Our target is TsaE from Staphylococcus agnetis, a protein that helps make the tRNA modification threonylcarbamoyladenosine. The site is a stretch of beta strand with neighbouring loops and part of a helix, where hydrophobic and charged side chains lie close together.

The target sequence: MIKINNLDDLQQFAVKLTSLLTSGDVILLEGDLGAGKTTLSQMVGRALGVKRTINSPTFNIIKSYQGSQLAFHHMDCYRLEDSDEDLGFDEYFEDDAITMIEWSQFIEAYLPSHFLRLTIHVIDENTRTIDIDAAGVHFEQVKEALEHD

The starting design, a helical minibinder of 93 residues: QESKERIKIKKEFFKEAIKEIKELEKELEEVEKKLAAGEDPDEAEDERFELKNDLKVARLLLEKLAKYLAKNTGNEKYYKEYLEVADSRDYRQ

Co-folded model of the target and the binder:
């Protein structure tokens, strides 16, 4: 469990997380609307060197950006709640990129077997906690590094 | 089972997808002009990368929405409209 007391704490978490990621990594973001999922995704994209404005993927579900070395794929699957449509997700997961997915439960059948899951819990207006679940050896090491600071 | 509410939502998404594709095509045309003129090439290349992915996803969504609506309403206008919007030299099969 990671405690986040303000946006600066979230920024520091995002930078540390990004430093631990490698090509092809998939991060699942869970939490209620307004928990900070999109803000965290924007911070990770910035840490990857994305220069363009990172906006919530509202209509398009999937937005892709070029970072300094890796591409950044930002997905919001909320719109897929009742359809479970395959939008070529495997192609994005196999890319030379980092992928962050909001509302991933709506594409459960397409998720890779290895991922990092971040669950953001709202405590109050300025305070969050982040629970980290890892699937795969690489992500277990990422989790340990994040939790032992 | 396809409820009336689900079909209504998909009709709205269909209209949004068409509008989005037309807007993205205009934006991509402007970025291609910048690249041809050598204006801000690194930024323009990043923008082209984003726009091409946006178009790819939007066209895929429109195709799926069109097929869903044609099937579930019996009205082939949705599939015909998809063909008119997505029918370019880049997407012809």
């Amino acid at each position: 469990m990671i405690k986040i007391n303000n946006l600066d704490d979230l920024q520091q978490f995002a930078v540390k997380l990004t430093s631990l990621l490698t090509s092809g990594d998939v991060i699942l973001l869970e939490g209620d609307l307004g928990a900070g999922k999109t803000t965290l995704s924007q911070m990770v994209g910035r840490a990857l060197g994305v220069k363009r404005t990172i906006n919530s993927p509202t209509f398009n579900i999937i937005k892709s950006y070029q970072g300094s070395q890796l591409a950044f794929h930002h997905m919001d699957c909320y719109r897929l709640e009742d359809s479970d449509e395959d939008l070529g997700f495997d192609e994005y997961f196999e890319d030379d990129a980092i992928t962050m997915i909001e509302w991933s439960q709506f594409i459960e059948a397409y998720l890779p077997s290895h991922f990092l899951r971040l669950t953001i819990h709202v405590i109050d207006e300025n305070t969050r906690t982040i629970d980290i679940d890892a699937a795969g050896v690489h992500f277990e090491q990422v989790k340990e590094a994040l939790e032992h600071d | 089972q396809e409820s009336k509410e689900r079909i209504k939502i998909k009709k709205e998404f269909f209209k949004e997808a068409i509008k989005e594709i037309k807007e993205l095509e205009k934006e991509l045309e402007e970025v291609e002009k910048k690249l041809a003129a050598g204006e801000d090439p690194d930024e323009a290349e990043d923008e082209r990368f984003e726009l091409k992915n946006d178009l790819k996803v939007a066209r895929l969504l429109l195709e799926k929405l069109a097929k869903y609506l044609a099937k579930n309403t019996g009205n082939e206008k949705y599939y015909k409209e998809y063909l008119e919007v997505a029918d370019s030299r880049d997407y012809r099969q």

All the structures here were computed, so every effect on binding is a prediction rather than a measurement. Each trial added two mutations to the running best, initially the starting design.

Trial 1 made K19E in the binder's first helix and D87K in its third, where neither original residue had a lasting contact with the target. The modelled interface was essentially unchanged. The replacements made no steady contacts either, which probably explains why reversing both charges mattered so little. Neither was kept.

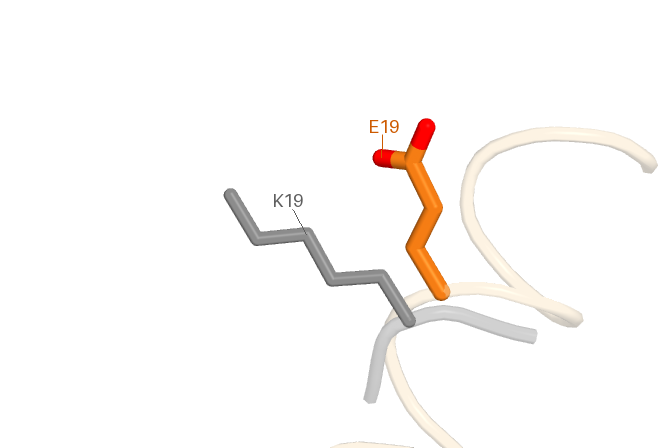
K19E, with the old side chain gray and the new one orange; target residues, blue in close-ups, are too distant to appear here. Throughout, dashed lines are the polar contacts of just the one model drawn; the text counts only contacts that most of the models share.

Trial 2 paired R6L with V57G. Binder Arg6 had rested on target Asp82 and hydrogen-bonded to its backbone, while Val57, in the second helix, sat against target Ile62. The modelled interface deteriorated sharply, and the binder could not be placed reliably. Glycine removes a hydrophobic contact and tends to loosen helices, although losing the arginine may also have mattered.

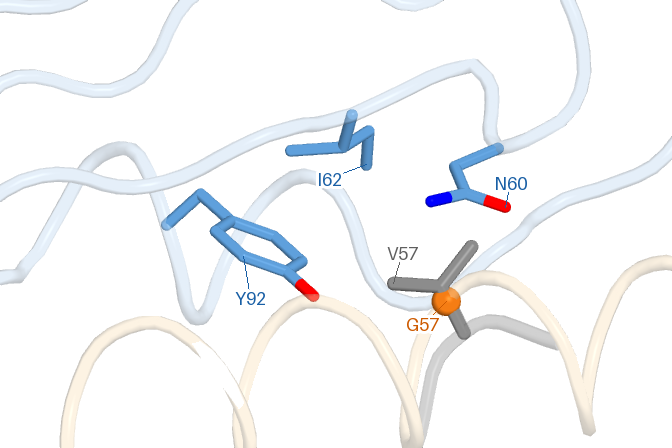
V57G beside target Asn60, Ile62 and Tyr92.

In trial 3, E47L replaced a glutamate salt-bridged to target Arg52, and A58L enlarged an alanine that just grazed target Asn60. The modelled interface held level, and the starting design stayed. Binder Leu47 still lay against Arg52, while Leu58 only brushed target Phe59 and Asn60. That particular salt bridge appeared dispensable.

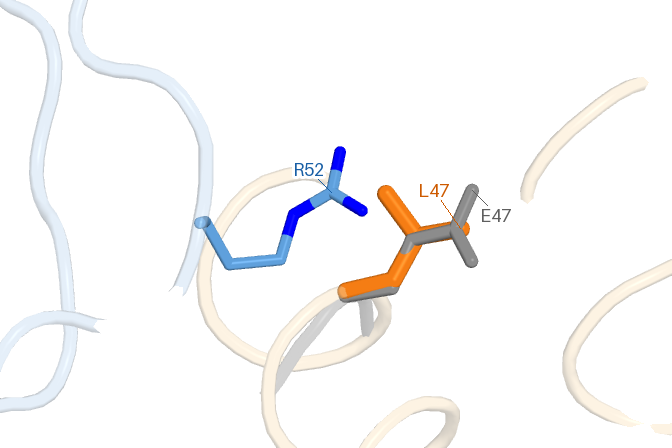
E47L next to target Arg52.

Trial 4 repeated E47L, now with E43N, at a glutamate that lightly touched the same target Arg52. This time the modelled interface deteriorated. Binder Leu47 kept its packing, but Asn43 made no steady contact and Asp46 lost its hold on the arginine. Removing two acids near one positive charge may have cost more than removing one.

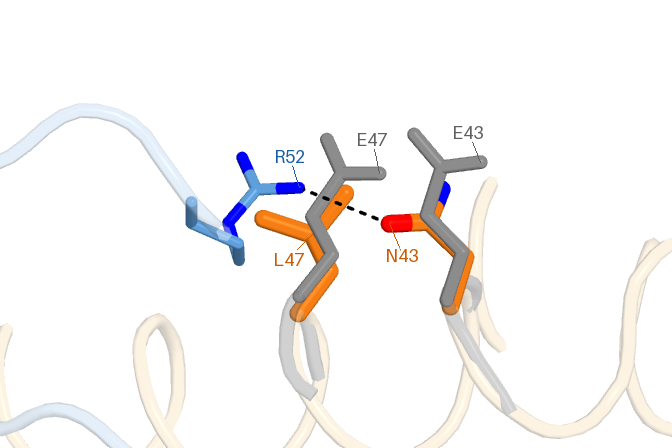
E47L and E43N around target Arg52.

Trial 5 combined F13D, at a phenylalanine lying on target Arg79, with K56H, at a lysine paired with target Glu91. There was no appreciable change in the modelled interface, and neither mutation was retained. Binder Asp13 took over Glu16's salt bridge to Arg79, while His56 gave up Glu91 and merely skimmed target Tyr92. Gains and losses may have cancelled.

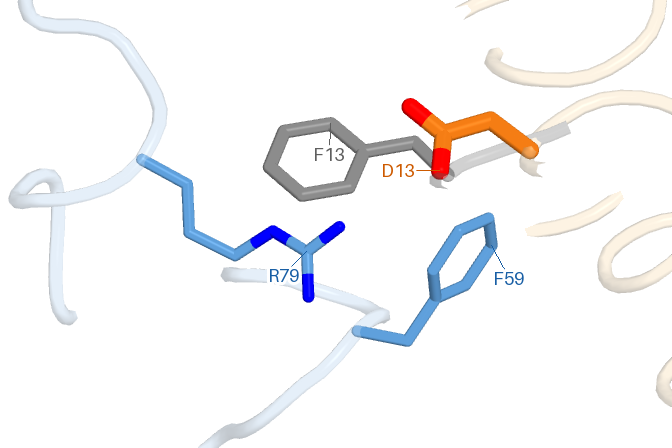
F13D with target Phe59 and Arg79.

Trial 6 used R6Y and V57A, returning to the binder residues that met target Asp82 and Ile62. A severe deterioration of the modelled interface followed, with no dependable binding orientation. Alanine suits helices, so lost contacts seemed likelier than a loosened helix, but either mutation could have been responsible.

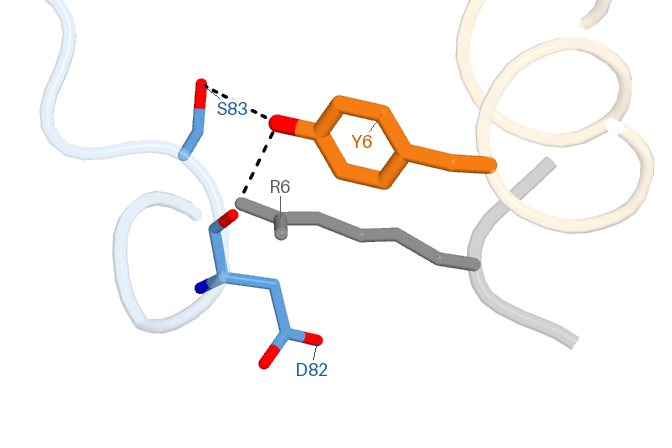
R6Y near target Asp82 and Ser83.

Trial 7 left binder Arg6 alone and combined V57A, over target Ile62, with E43Q, at the fringe of target Arg52. Again the modelled interface deteriorated greatly, leaving no trustworthy placement. Every variant that shrank Val57 had fared this way, suggesting that its branched side chain was needed against Ile62, though it was never changed alone.

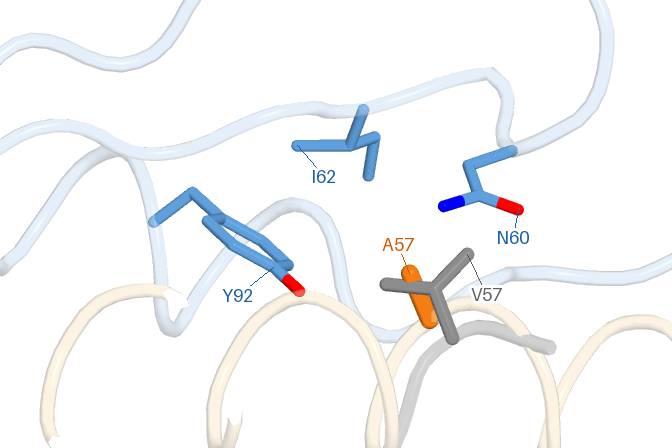
V57A among target Asn60, Ile62 and Tyr92.

In trial 8, R6I replaced the arginine on target Asp82, and L61P replaced a leucine nestled against target Ile61 and Leu87. The modelled interface deteriorated badly, and the binder's position became uncertain. Proline lacks the backbone NH that a helix needs for hydrogen bonding, so distortion of the second helix was plausible, with Arg6's share still unresolved.

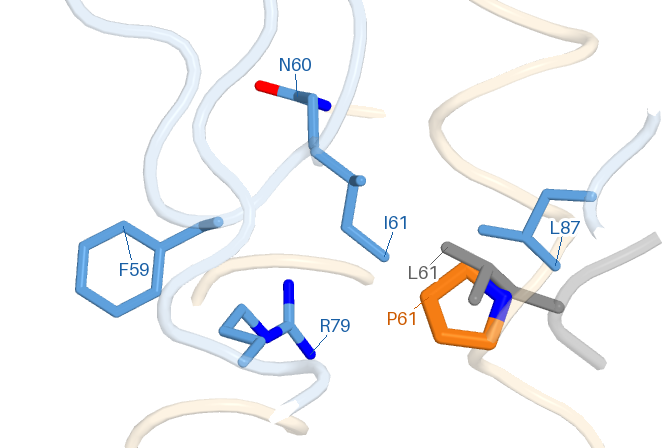
L61P with target Phe59, Asn60, Ile61, Arg79 and Leu87.

Trial 9 introduced L60R and K64N. Both original residues leaned on target Leu87, and the lysine also met target Glu85. The modelled interface improved, making this the running best. Binder Arg60 preserved the packing on Leu87, hydrogen-bonded to its backbone and formed a salt bridge with target Glu91, while Asn64 made only glancing contacts. Arginine's long stem and charged tip probably suited this mixed patch, although the two mutations were not separated.

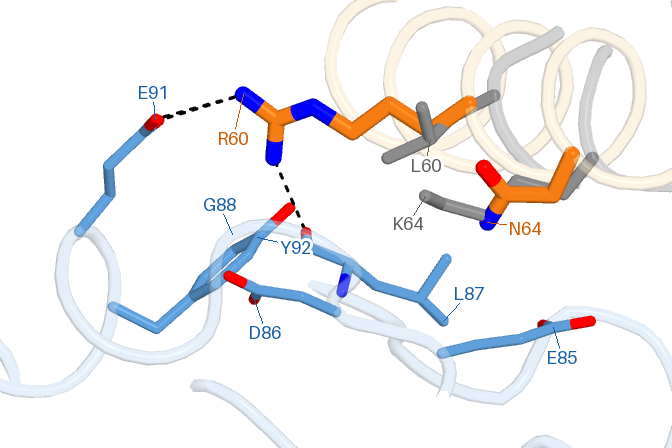
L60R and K64N alongside target Glu85, Asp86, Leu87 and Glu91.

Trial 10 added D54E and L61N to that design. Binder Asp54 had formed a salt bridge with target Lys63, and Leu61 had covered target Ile61 and Leu87. The modelled interface deteriorated steeply. The binder sat differently, with Glu54 reaching target Arg52, Tyr65 and Gln66, and Asn61 scarcely engaged. A longer acid and a lost hydrophobic contact may both have undermined the original arrangement.

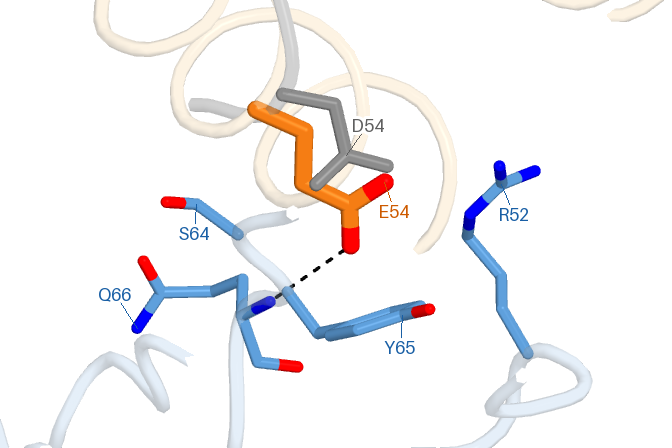
D54E with target Arg52, Ser64, Tyr65 and Gln66, the old binder superimposed on the new pose.

Trial 11 made E50Q and N53D. Binder Glu50 had bridged target Arg52 and Lys63, while Asn53 hydrogen-bonded to target Ser64, Tyr92 and the backbone of Ile62. Here the modelled interface deteriorated drastically, and no convincing complex emerged. These similar-sized replacements changed the chemistry: glutamine has no charge for salt bridges, and aspartate cannot donate asparagine's side-chain hydrogen bonds. Either loss could have accounted for the result.

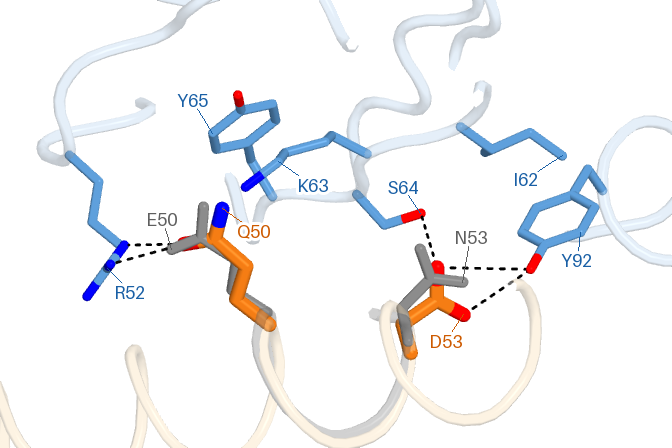
E50Q and N53D facing target Arg52, Ile62, Lys63, Ser64 and Tyr92.

Trial 12 brought E20K, at a glutamate just within reach of target Asn60, and L61R, at the leucine on target Ile61 and Leu87. The modelled interface improved, and both mutations joined the running best. Binder Lys20 remained peripheral, Arg61 lay along Leu87, and Asn64 gained hydrogen bonds to target Glu85 and the backbone of Asp86. Binder Asn53, meanwhile, lost its bonds to target Ser64 and Tyr92. Unlike proline or asparagine, arginine may have preserved both helix and packing, though E20K could have contributed.

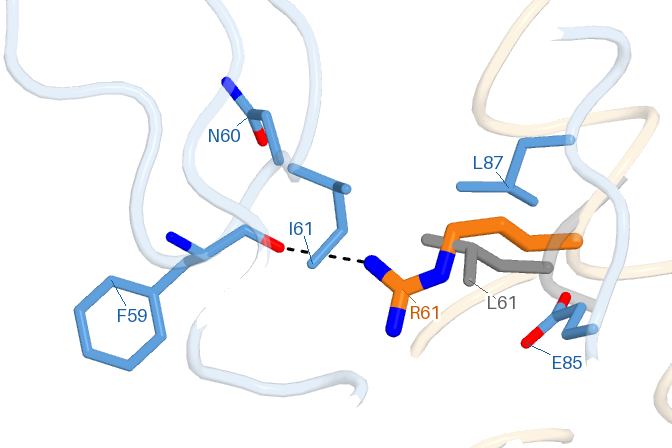
L61R amid target Phe59, Asn60, Ile61, Glu85 and Leu87.

In trial 13, E50L replaced the glutamate between target Arg52 and Lys63, and R61M replaced the new arginine on target Leu87. The result was a large deterioration of the modelled interface, without a reliable placement. Methionine resembles the leucine previously tolerated at binder position 61, so suspicion fell mainly on the lost negative charge.

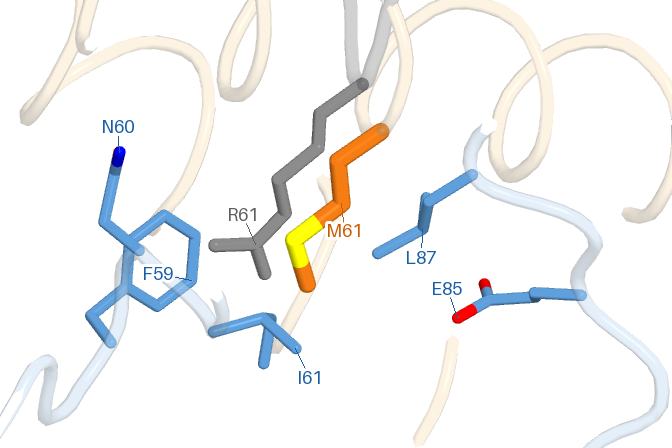
R61M with target Phe59, Ile61, Glu85 and Leu87.

Trial 14 tried F49W and R60H. Binder Phe49 had spread across target Ser64, Tyr65, Gln66 and Ala71, and Arg60 rested on target Leu87. The modelled interface deteriorated markedly. Trp49 no longer touched Ala71, while His60 kept Leu87 and hydrogen-bonded to the backbone of target Asp86. Binder Glu50 lost its salt bridge to target Lys63, although other bridges appeared. The larger ring may have shifted the helix, but these contacts did not fully explain so large an effect.

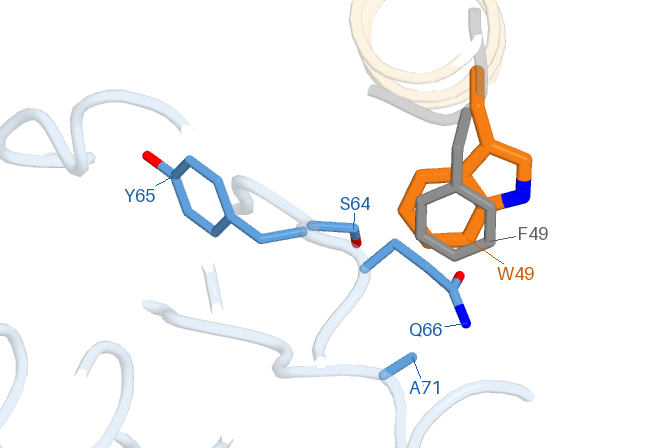
F49W over target Ser64, Tyr65, Gln66 and Ala71.

Trial 15 combined E47T, at a glutamate against target Arg52, with D54E, at the aspartate paired with target Lys63. Once more the modelled interface deteriorated heavily. Binder Thr47 hydrogen-bonded to Arg52, but neither Glu54 nor Glu50 formed a salt bridge with Lys63. Together with trial 10, this suggested that the acid's length at position 54 mattered as well as its charge.

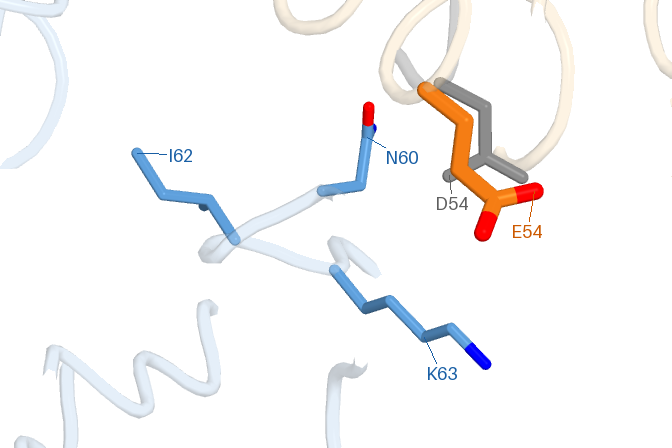
D54E beside target Asn60, Ile62 and Lys63.

Trial 16 introduced two aromatic rings through D46F and E50Y. Both acids had contacted target Arg52, and Glu50 also met target Lys63 and Tyr65. The modelled interface deteriorated severely, with no credible docking arrangement. Bulky neutral rings were probably poor partners for this positive patch, consistent with the other replacements of Glu50.

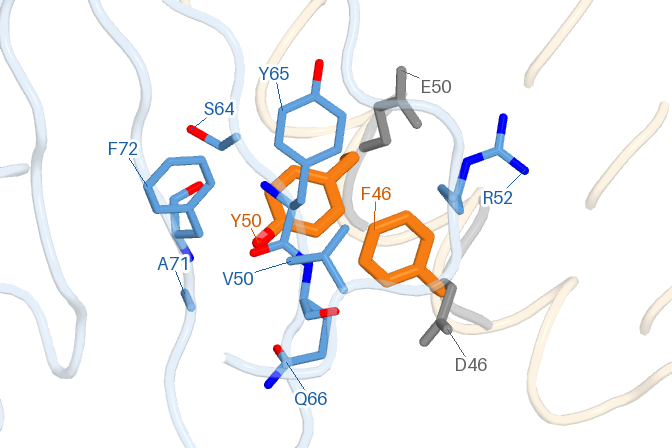
E50Y and D46F near target Arg52, Ser64, Tyr65 and Gln66, the variant superimposed on the earlier design's pose.

Trial 17 paired F13D with A58L, at two binder residues that by then had no steady target contact. The modelled interface improved, and both mutations were kept. Asp13 and Leu58 settled against target Phe59, with Leu58 also touching target Asn60. Binder Glu16 and Ala17 joined them around Phe59, and Lys10 formed a salt bridge with target Glu85, which lost its hydrogen bond from Asn64. Enclosing the aromatic ring was a likely benefit. Each mutation had appeared earlier in a neutral trial, so their value seemingly depended on each other or on their surroundings.

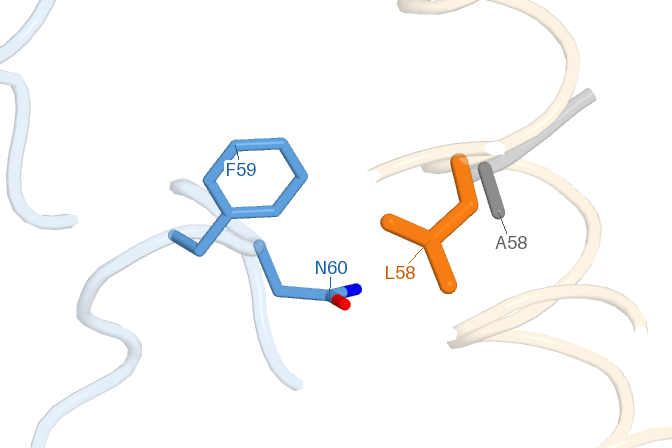
A58L next to target Phe59 and Asn60.

That design was the overall best, carrying F13D, E20K, A58L, L60R, L61R and K64N, and its modelled interface was greatly improved over the start.

Its sequence: QESKERIKIKKEDFKEAIKKIKELEKELEEVEKKLAAGEDPDEAEDERFELKNDLKVLRRRLENLAKYLAKNTGNEKYYKEYLEVADSRDYRQ

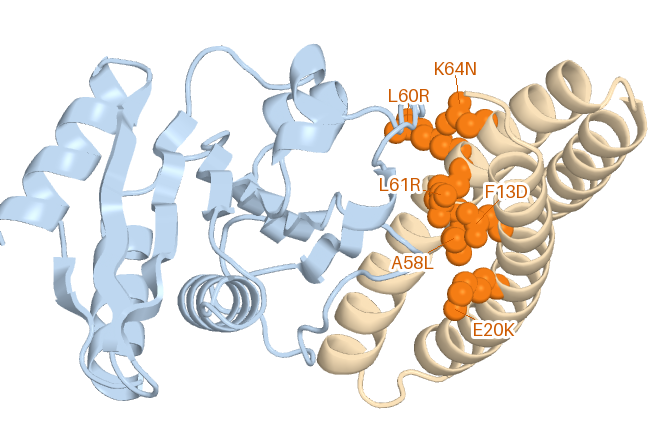
The final complex, with the target pale blue, the binder pale orange and side chains that differ from the start as orange spheres.

So what does this target want from a binder? The predictions favored a continuous second helix with chemistry matched to each patch, though paired mutations left individual roles as inferences. Along the target's strand, that meant binder Phe49 over target Ser64 to Gln66, and binder Val57 against target Ile62. For the positive patch, it meant a glutamate at binder position 50 reaching target Arg52 and Lys63, and a short aspartate at 54 sharing that lysine.

Farther along, the predictions favored arginines at binder positions 60 and 61. In the final model both lay on target Leu87 while pairing with target Glu91 and Glu85, respectively, and binder Asn64 hydrogen-bonded to the nearby loop backbone. Target Phe59 was best accommodated by binder Leu58 together with the first helix.

The changes to avoid, on this computed evidence, were shrinking binder Val57, neutralizing Glu50, lengthening Asp54, stripping several acids from around target Arg52, and putting proline or asparagine at binder position 61. Tryptophan at 49 combined with histidine at 60 was also disfavored. The best predicted binding came from covering the target's hydrophobic side chains while offering opposite charges to their neighbours.